# Nanobody substitutions against PTS sorbose transporter subunit IIC

Target, from Bacillaceae (possibly one domain of the protein): MKVQVLKPVFAETASQLVNTASRFPETILLRKEHWVVDAKSLLGVLALSLQPGQTLEITVENGELEGIKEAFLSLDLFKKA

Starting binder, a 123-residue nanobody: QVQLVESGGGLVQAGGSLRLSCAASGSIGSIDAMGWYRQAPGKERELVAAILNDGRTFYADSVKGRFTISRDNAKNTVYLQMNSLKPEDTAVYYCNFLIRIVYGGGKYLYDYWGKGTPVTVSS

The target site comprises helical Leu42, Leu43, Gly44, Leu46 and Ala47, strand residues Arg31, Trp35, Val36 and Val37, and loop residues Phe10, His34 and Ser41. The binder's CDR1, CDR2 and part of CDR3 cover the helical patch, while another stretch of CDR3 pairs backbone to backbone with the strand. Numbering is sequential along each chain and follows no antibody scheme.

Every structure and binding effect described here is predicted by computation, not measured. Each mutant carries substitutions in the binder and is compared with the parent sequence, meaning the best design up to that point.

## p.Ala33Asn

The p.Ala33Asn mutant is less likely to bind, by the model. In CDR1, Ala33 rests against target Leu43; asparagine keeps that contact and adds a hydrogen bond to the Leu43 backbone. Elsewhere, binder Arg56 loses its hydrogen bond to target Ser49, which may offset the gain. The parent sequence is retained.

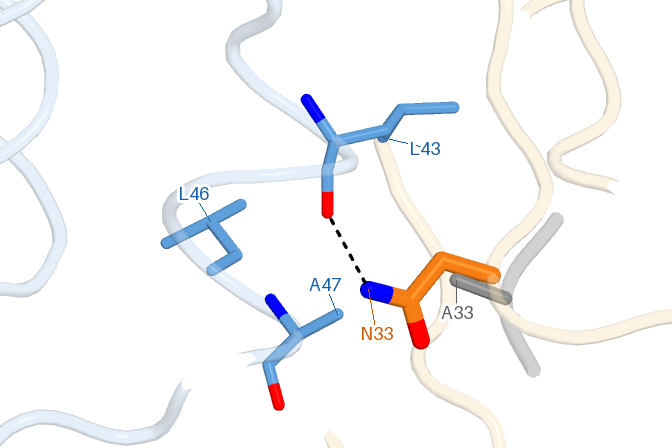
The p.Ala33Asn substitution near target Leu43, Leu46 and Ala47, with the old side chain gray, the new one orange and target residues blue. Only one of the repeated predictions is pictured each time, with dashes for its possible hydrogen bonds; some don't hold up in repeat predictions, and the text doesn't count them.

## p.Gly35Arg/p.Leu52Gly/p.Arg100Pro/p.Leu109Ile

These substitutions together are computed to be strongly unfavorable, and are discarded. In the parent sequence, Gly35 grazes target Leu43, Leu52 covers target Leu46 and Ala47, and Arg100 and Leu109 lie against the target strand. The mutant has no reliable pose. Added bulk at 35, a missing side chain at 52 and altered CDR3 geometry are all possible, inseparable causes.

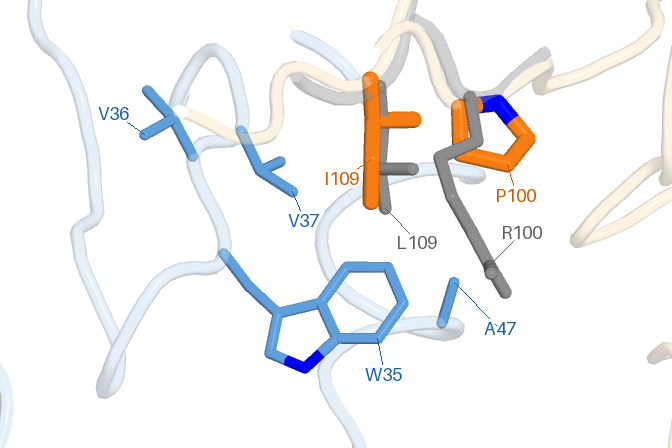
The p.Leu109Ile and p.Arg100Pro substitutions overlaid on the parent's pose, with target Trp35, Val36, Val37 and Ala47.

## p.Thr57Leu

With p.Thr57Leu, the score is essentially unchanged. Both residues at this CDR2 position only brush target Phe10, so the extra hydrophobic surface probably has little to bury itself against. Neighboring binder Arg56 gains a hydrogen bond to the backbone of target Leu46 without evident benefit. Thr57 stays.

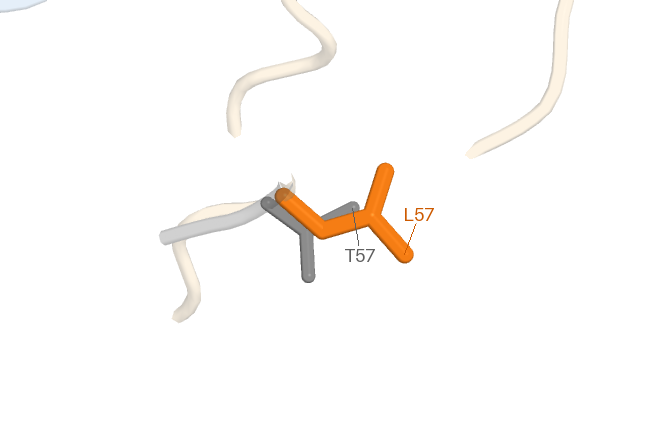
The p.Thr57Leu substitution, with no target residue close enough to be drawn.

## p.Leu52Tyr/p.Leu98Met/p.Lys107Leu/p.Leu109Val

This mutant is far inferior by the score and is dropped. The original Leu52 and Leu98 sit on the target's helical patch, while Lys107 and Leu109 pair with its strand and contact its Trp35. The model cannot place the mutant with confidence. Reshaping both contact areas at once may be too disruptive, but no individual substitution can be blamed.

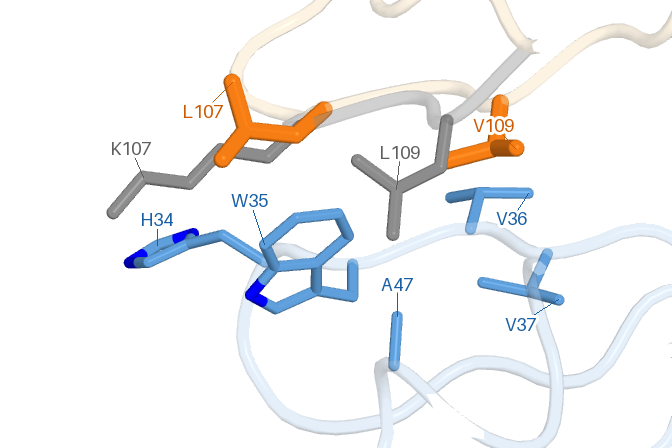
The p.Leu109Val and p.Lys107Leu substitutions beside target His34, Trp35, Val36 and Val37.

## p.Leu98Ala/p.Arg100Lys/p.Tyr103Pro/p.Lys107Leu

The calculation heavily disfavors this CDR3 combination. Shortening Leu98 to alanine preserves contact with target Leu43 but gives up Gly44. Leu107 keeps the backbone pairing while its packing shifts from target Trp35 to His34. Binder Lys100 meets Trp35 as arginine did, and binder Asp32 now does too. Position 103 has no lasting contact either way. Thinner packing or a proline-altered loop could be responsible; none of the set is kept.

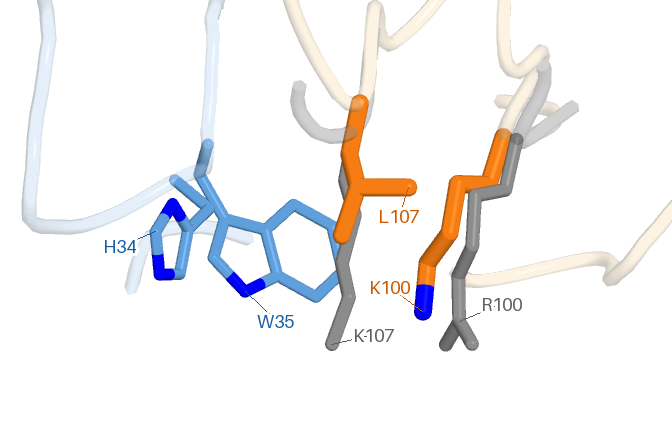
The p.Lys107Leu and p.Arg100Lys substitutions with target His34 and Trp35.

## p.Met34Asp

The p.Met34Asp substitution is expected to hurt binding. This CDR1 position makes only marginal contact with target Leu43 before and after, so the interface offers no explanation. The side chain here usually points into a nanobody's core, where a charge would be costly. Met34 remains.

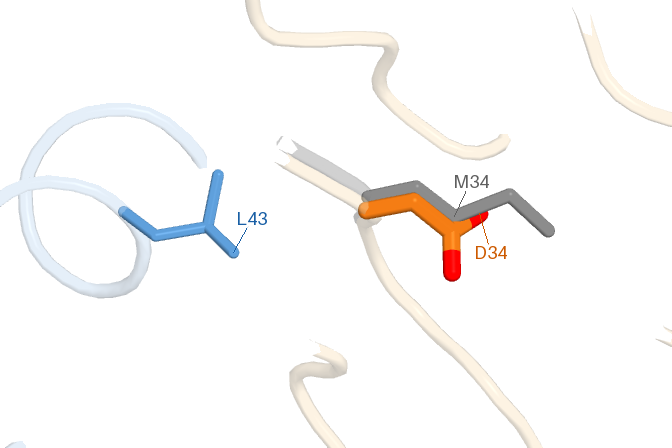
The p.Met34Asp substitution near target Leu43.

## p.Gly35Asn

By the model, p.Gly35Asn makes binding much less likely. Gly35, at the end of CDR1, lies just within reach of target Leu43, and with asparagine no dependable pose emerges. The earlier mutant containing Arg35 behaves similarly, suggesting that the absence of a side chain leaves room for the target leucine. Glycine is retained.

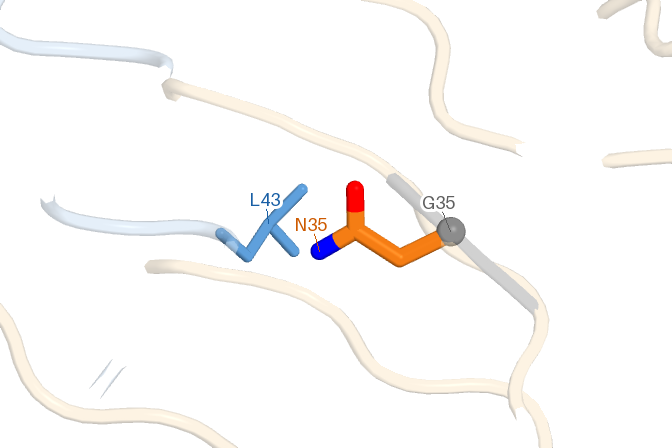
The p.Gly35Asn substitution overlaid on the parent's pose, beside target Leu43.

## p.Leu52Ile

The calculation is indifferent to p.Leu52Ile. Isoleucine covers target Leu46 and Ala47 from CDR2 just as leucine does. This nonpolar surface apparently accepts either branching pattern in an aliphatic side chain of that size. With nothing gained, the parent sequence stands.

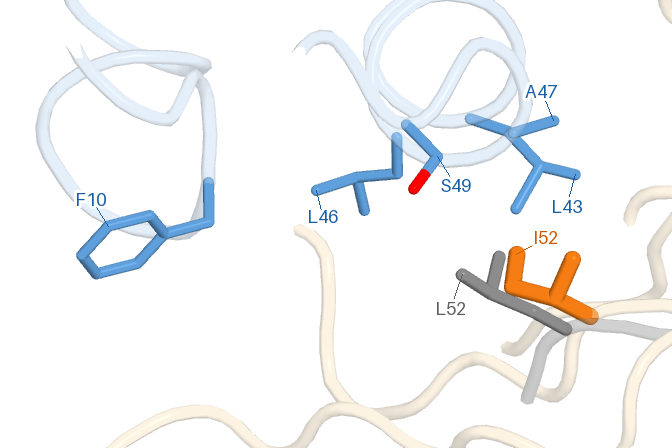
The p.Leu52Ile substitution among target Phe10, Leu43, Leu46, Ala47 and Ser49.

## p.Asp32Leu

The p.Asp32Leu mutant scores as markedly inferior. Asp32 in CDR1 hardly reaches target Trp35, whereas leucine packs against it. The contacts therefore do not account for the loss; aspartate may help shape the loop or suit a solvent-exposed position. Asp32 is kept.

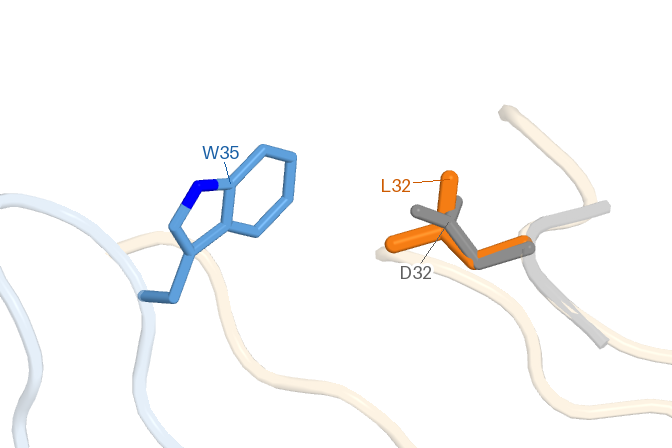
The p.Asp32Leu substitution next to target Trp35.

## p.Asn96Phe

Binding is expected to suffer greatly from p.Asn96Phe. Asn96, at the base of CDR3, contacts target Leu43, and the mutant yields no trustworthy pose. Although phenylalanine would seem a natural partner for leucine, its ring is probably too large for the space. The substitution is rejected.

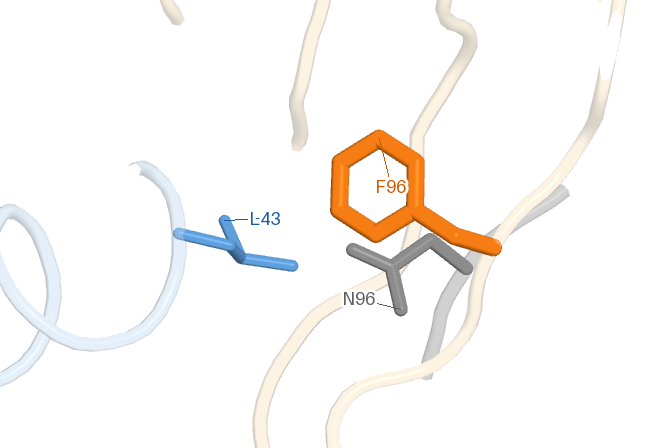
The p.Asn96Phe substitution beside target Leu43.

## p.Tyr108Leu

The p.Tyr108Leu substitution is computed to be unfavorable. Position 108 lies between the CDR3 residues that pair with the target strand, and both side chains contact target Val36. A broad aromatic ring may cover the valine better, though the contacts alone do not distinguish them. Tyr108 stays.

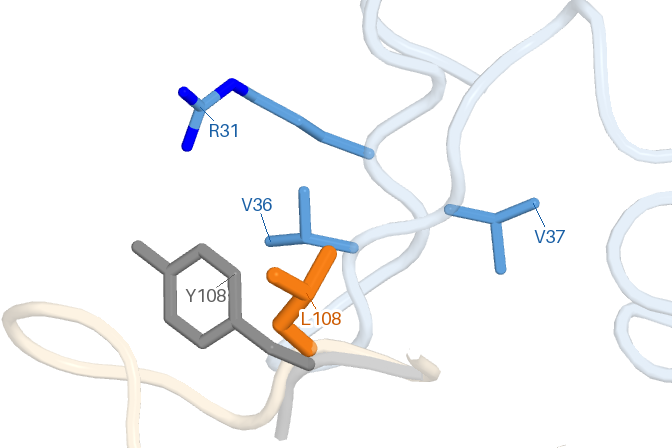
The p.Tyr108Leu substitution with target Arg31, Val36 and Val37.

## p.Asn96Asp

The calculation favors p.Asn96Asp, and this mutant becomes the parent sequence. Aspartate contacts target Leu43 as asparagine did, with nearly the same shape but a negative charge. No new contact explains the improvement. Together with the phenylalanine result, it suggests that a compact side chain matters more here than a hydrophobic one.

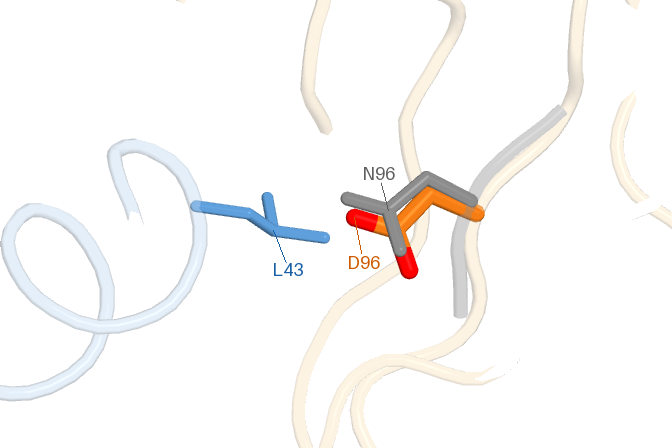
The p.Asn96Asp substitution beside target Leu43.

## p.Gly106Leu

The p.Gly106Leu mutant is more likely to bind, by the model. Gly106 in CDR3 only skims target His34, while leucine packs against both His34 and Val36. It probably buries previously uncovered surface beside the backbone pairing, and may also make the loop less flexible. The parent sequence now carries Asp96 and Leu106.

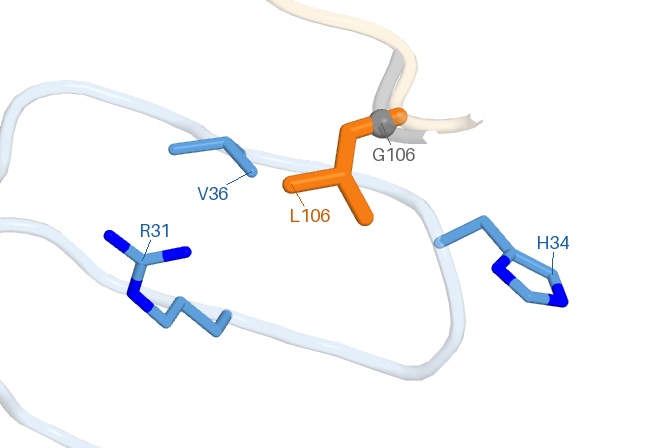
The p.Gly106Leu substitution with target Arg31, His34 and Val36.

## p.Asp96Phe

By the score, p.Asp96Phe is greatly inferior. The ring does contact target Leu43, but binder Tyr37 loses the hydrogen bond it makes to that residue's backbone in the current parent sequence. Binder Leu52 also lifts away from target Leu46 and Ala47. Bulk at 96 seems to push the helical patch out of place, so aspartate remains.

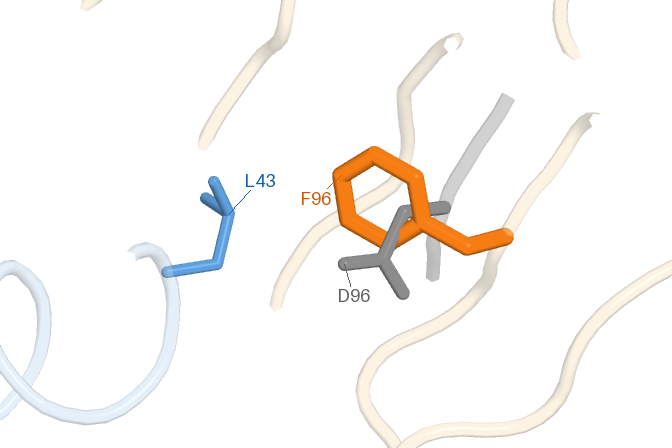
The p.Asp96Phe substitution beside target Leu43.

## p.Phe58Ile

The p.Phe58Ile substitution is computed to be roughly neutral. Phe58 in CDR2 spans target Phe10, Ala11 and Leu46, whereas the smaller isoleucine reaches only Phe10. Binder Tyr37 loses its bond to the target Leu43 backbone, and binder Leu52 leaves target Ala47. These contacts appear dispensable here, but the substitution is not adopted.

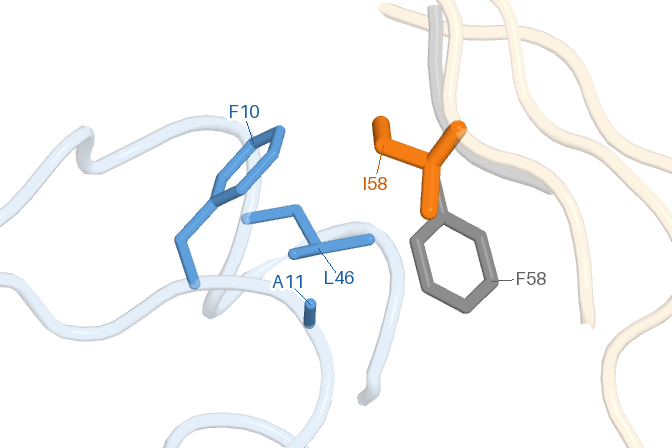
The p.Phe58Ile substitution with target Phe10, Ala11 and Leu46.

## p.Met34Trp/p.Asp96Ile/p.Lys107Tyr/p.Asp111Gln

This combination is disfavored by the calculation and is set aside. Trp34 stays marginal to target Leu43, Ile96 still contacts it, and Gln111 preserves the hydrogen bond to target Ser41. Tyr107 keeps the backbone pairing and packs on target His34 as well as Trp35. Binder Tyr37 loses its bond to the Leu43 backbone. Crowding at 34 or 96 is plausible, but neither is isolated.

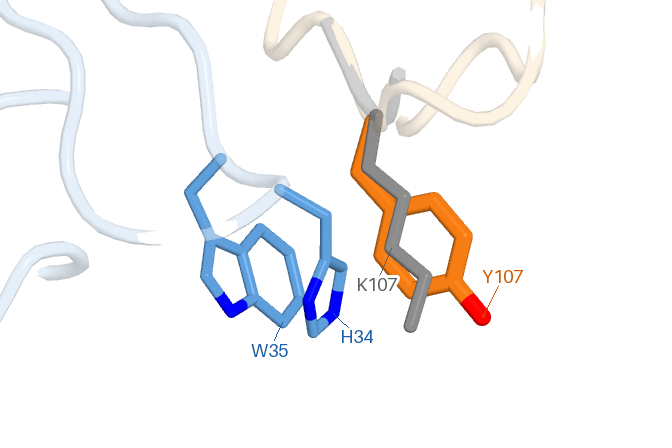
The p.Lys107Tyr substitution with target His34 and Trp35.

## p.Leu98Ile/p.Leu106His/p.Leu109Thr/p.Asp111Glu

These substitutions are expected to hurt binding severely, and the parent sequence is unchanged. Ile98 still covers target Leu43 and Gly44, and Glu111 still bonds to target Ser41. However, His106 has no stable contact, Thr109 merely grazes target Val36, and binder Lys107 loses its backbone bonds to target His34 and Val36.

Binder Leu52 also leaves target Ala47, while binder Tyr37, Arg56 and Lys107 gain packing on target Leu43, Phe10 and His34, respectively. The pattern suggests that CDR3 peels off the strand when its leucines become polar, although the substitutions are not tested separately.

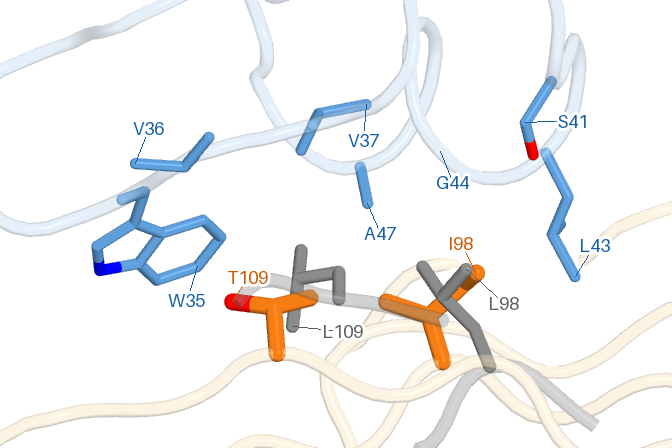
The p.Leu98Ile and p.Leu109Thr substitutions with target Trp35, Val36, Val37, Ser41, Leu43 and Gly44.

## p.Ala33Asn/p.Phe58Ile/p.Arg100Leu/p.Ile101Arg

This mutant is superior by the score and becomes the parent sequence. Asn33 adds a hydrogen bond to the target Leu43 backbone. Ile58 contacts target Phe10 and Leu46 but not Ala11, and binder Arg56 trades its bond to target Ser49 for packing on Phe10. Leu100 has less contact with target Trp35 than arginine had, and position 101 still makes no steady contact. Binder Tyr37 loses its Leu43 backbone bond, and binder Leu52 leaves target Ala47.

On their own, in earlier backgrounds, Asn33 is unfavorable and Ile58 neutral. The gain may come from positions 100 and 101 or from the combination; the contacts do not settle which.

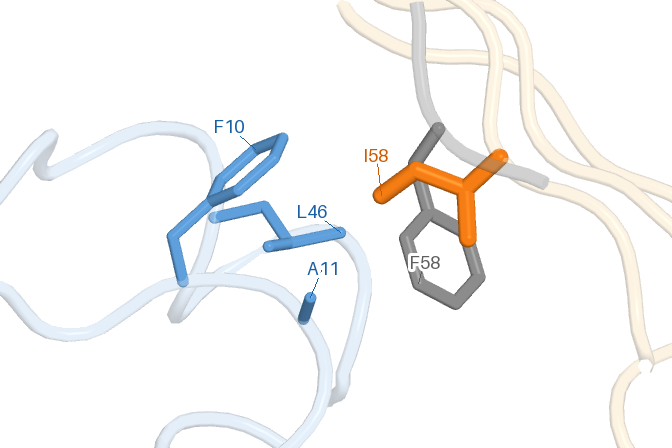
The p.Phe58Ile substitution of this mutant with target Phe10, Ala11 and Leu46.

## The resulting design

The best design overall is p.Ala33Asn/p.Phe58Ile/p.Asn96Asp/p.Arg100Leu/p.Ile101Arg/p.Gly106Leu. It is far superior to the starting binder by the score, and its interface is predicted with confidence.

Final sequence: QVQLVESGGGLVQAGGSLRLSCAASGSIGSIDNMGWYRQAPGKERELVAAILNDGRTIYADSVKGRFTISRDNAKNTVYLQMNSLKPEDTAVYYCDFLILRVYGGLKYLYDYWGKGTPVTVSS

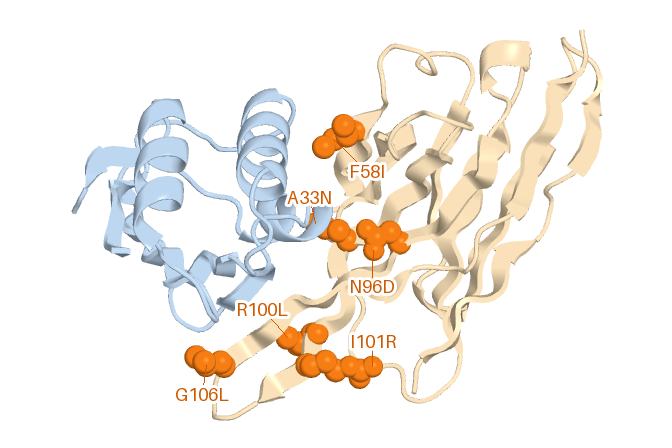
The whole final complex, with the target pale blue, the binder pale orange and side chains that differ from the start shown as orange spheres.

## What the predictions favor at this site

Along the target's His34 to Val37 segment, the predictions favor backbone pairing through binder Lys107 and Leu109, supported by hydrophobic side chains. Leucine is preferred to glycine at 106, tyrosine to leucine at 108, and Leu109 covers target Trp35 and Val37. Binder Asp111 supplies a hydrogen bond to target Ser41.

Around target Leu43, they favor leaving room: glycine at binder position 35 and a compact residue at 96, with aspartate the best of those tried. Binder Leu98 covers target Leu43 and Gly44, and framework Leu47 meets target Leu42. Asn33 bonds to the Leu43 backbone but is favored only in combination. The target's Phe10 and Leu46 suit nonpolar partners, with leucine or isoleucine at binder position 52 and phenylalanine or isoleucine at 58.

The results argue against phenylalanine at 96, asparagine at 35, aspartate at 34 and leucine at 32. Less directly, they warn against polar replacements at 106 and 109. An added contact is not enough to predict improvement: the clearest gain from new packing comes at 106, beside the existing strand pairing.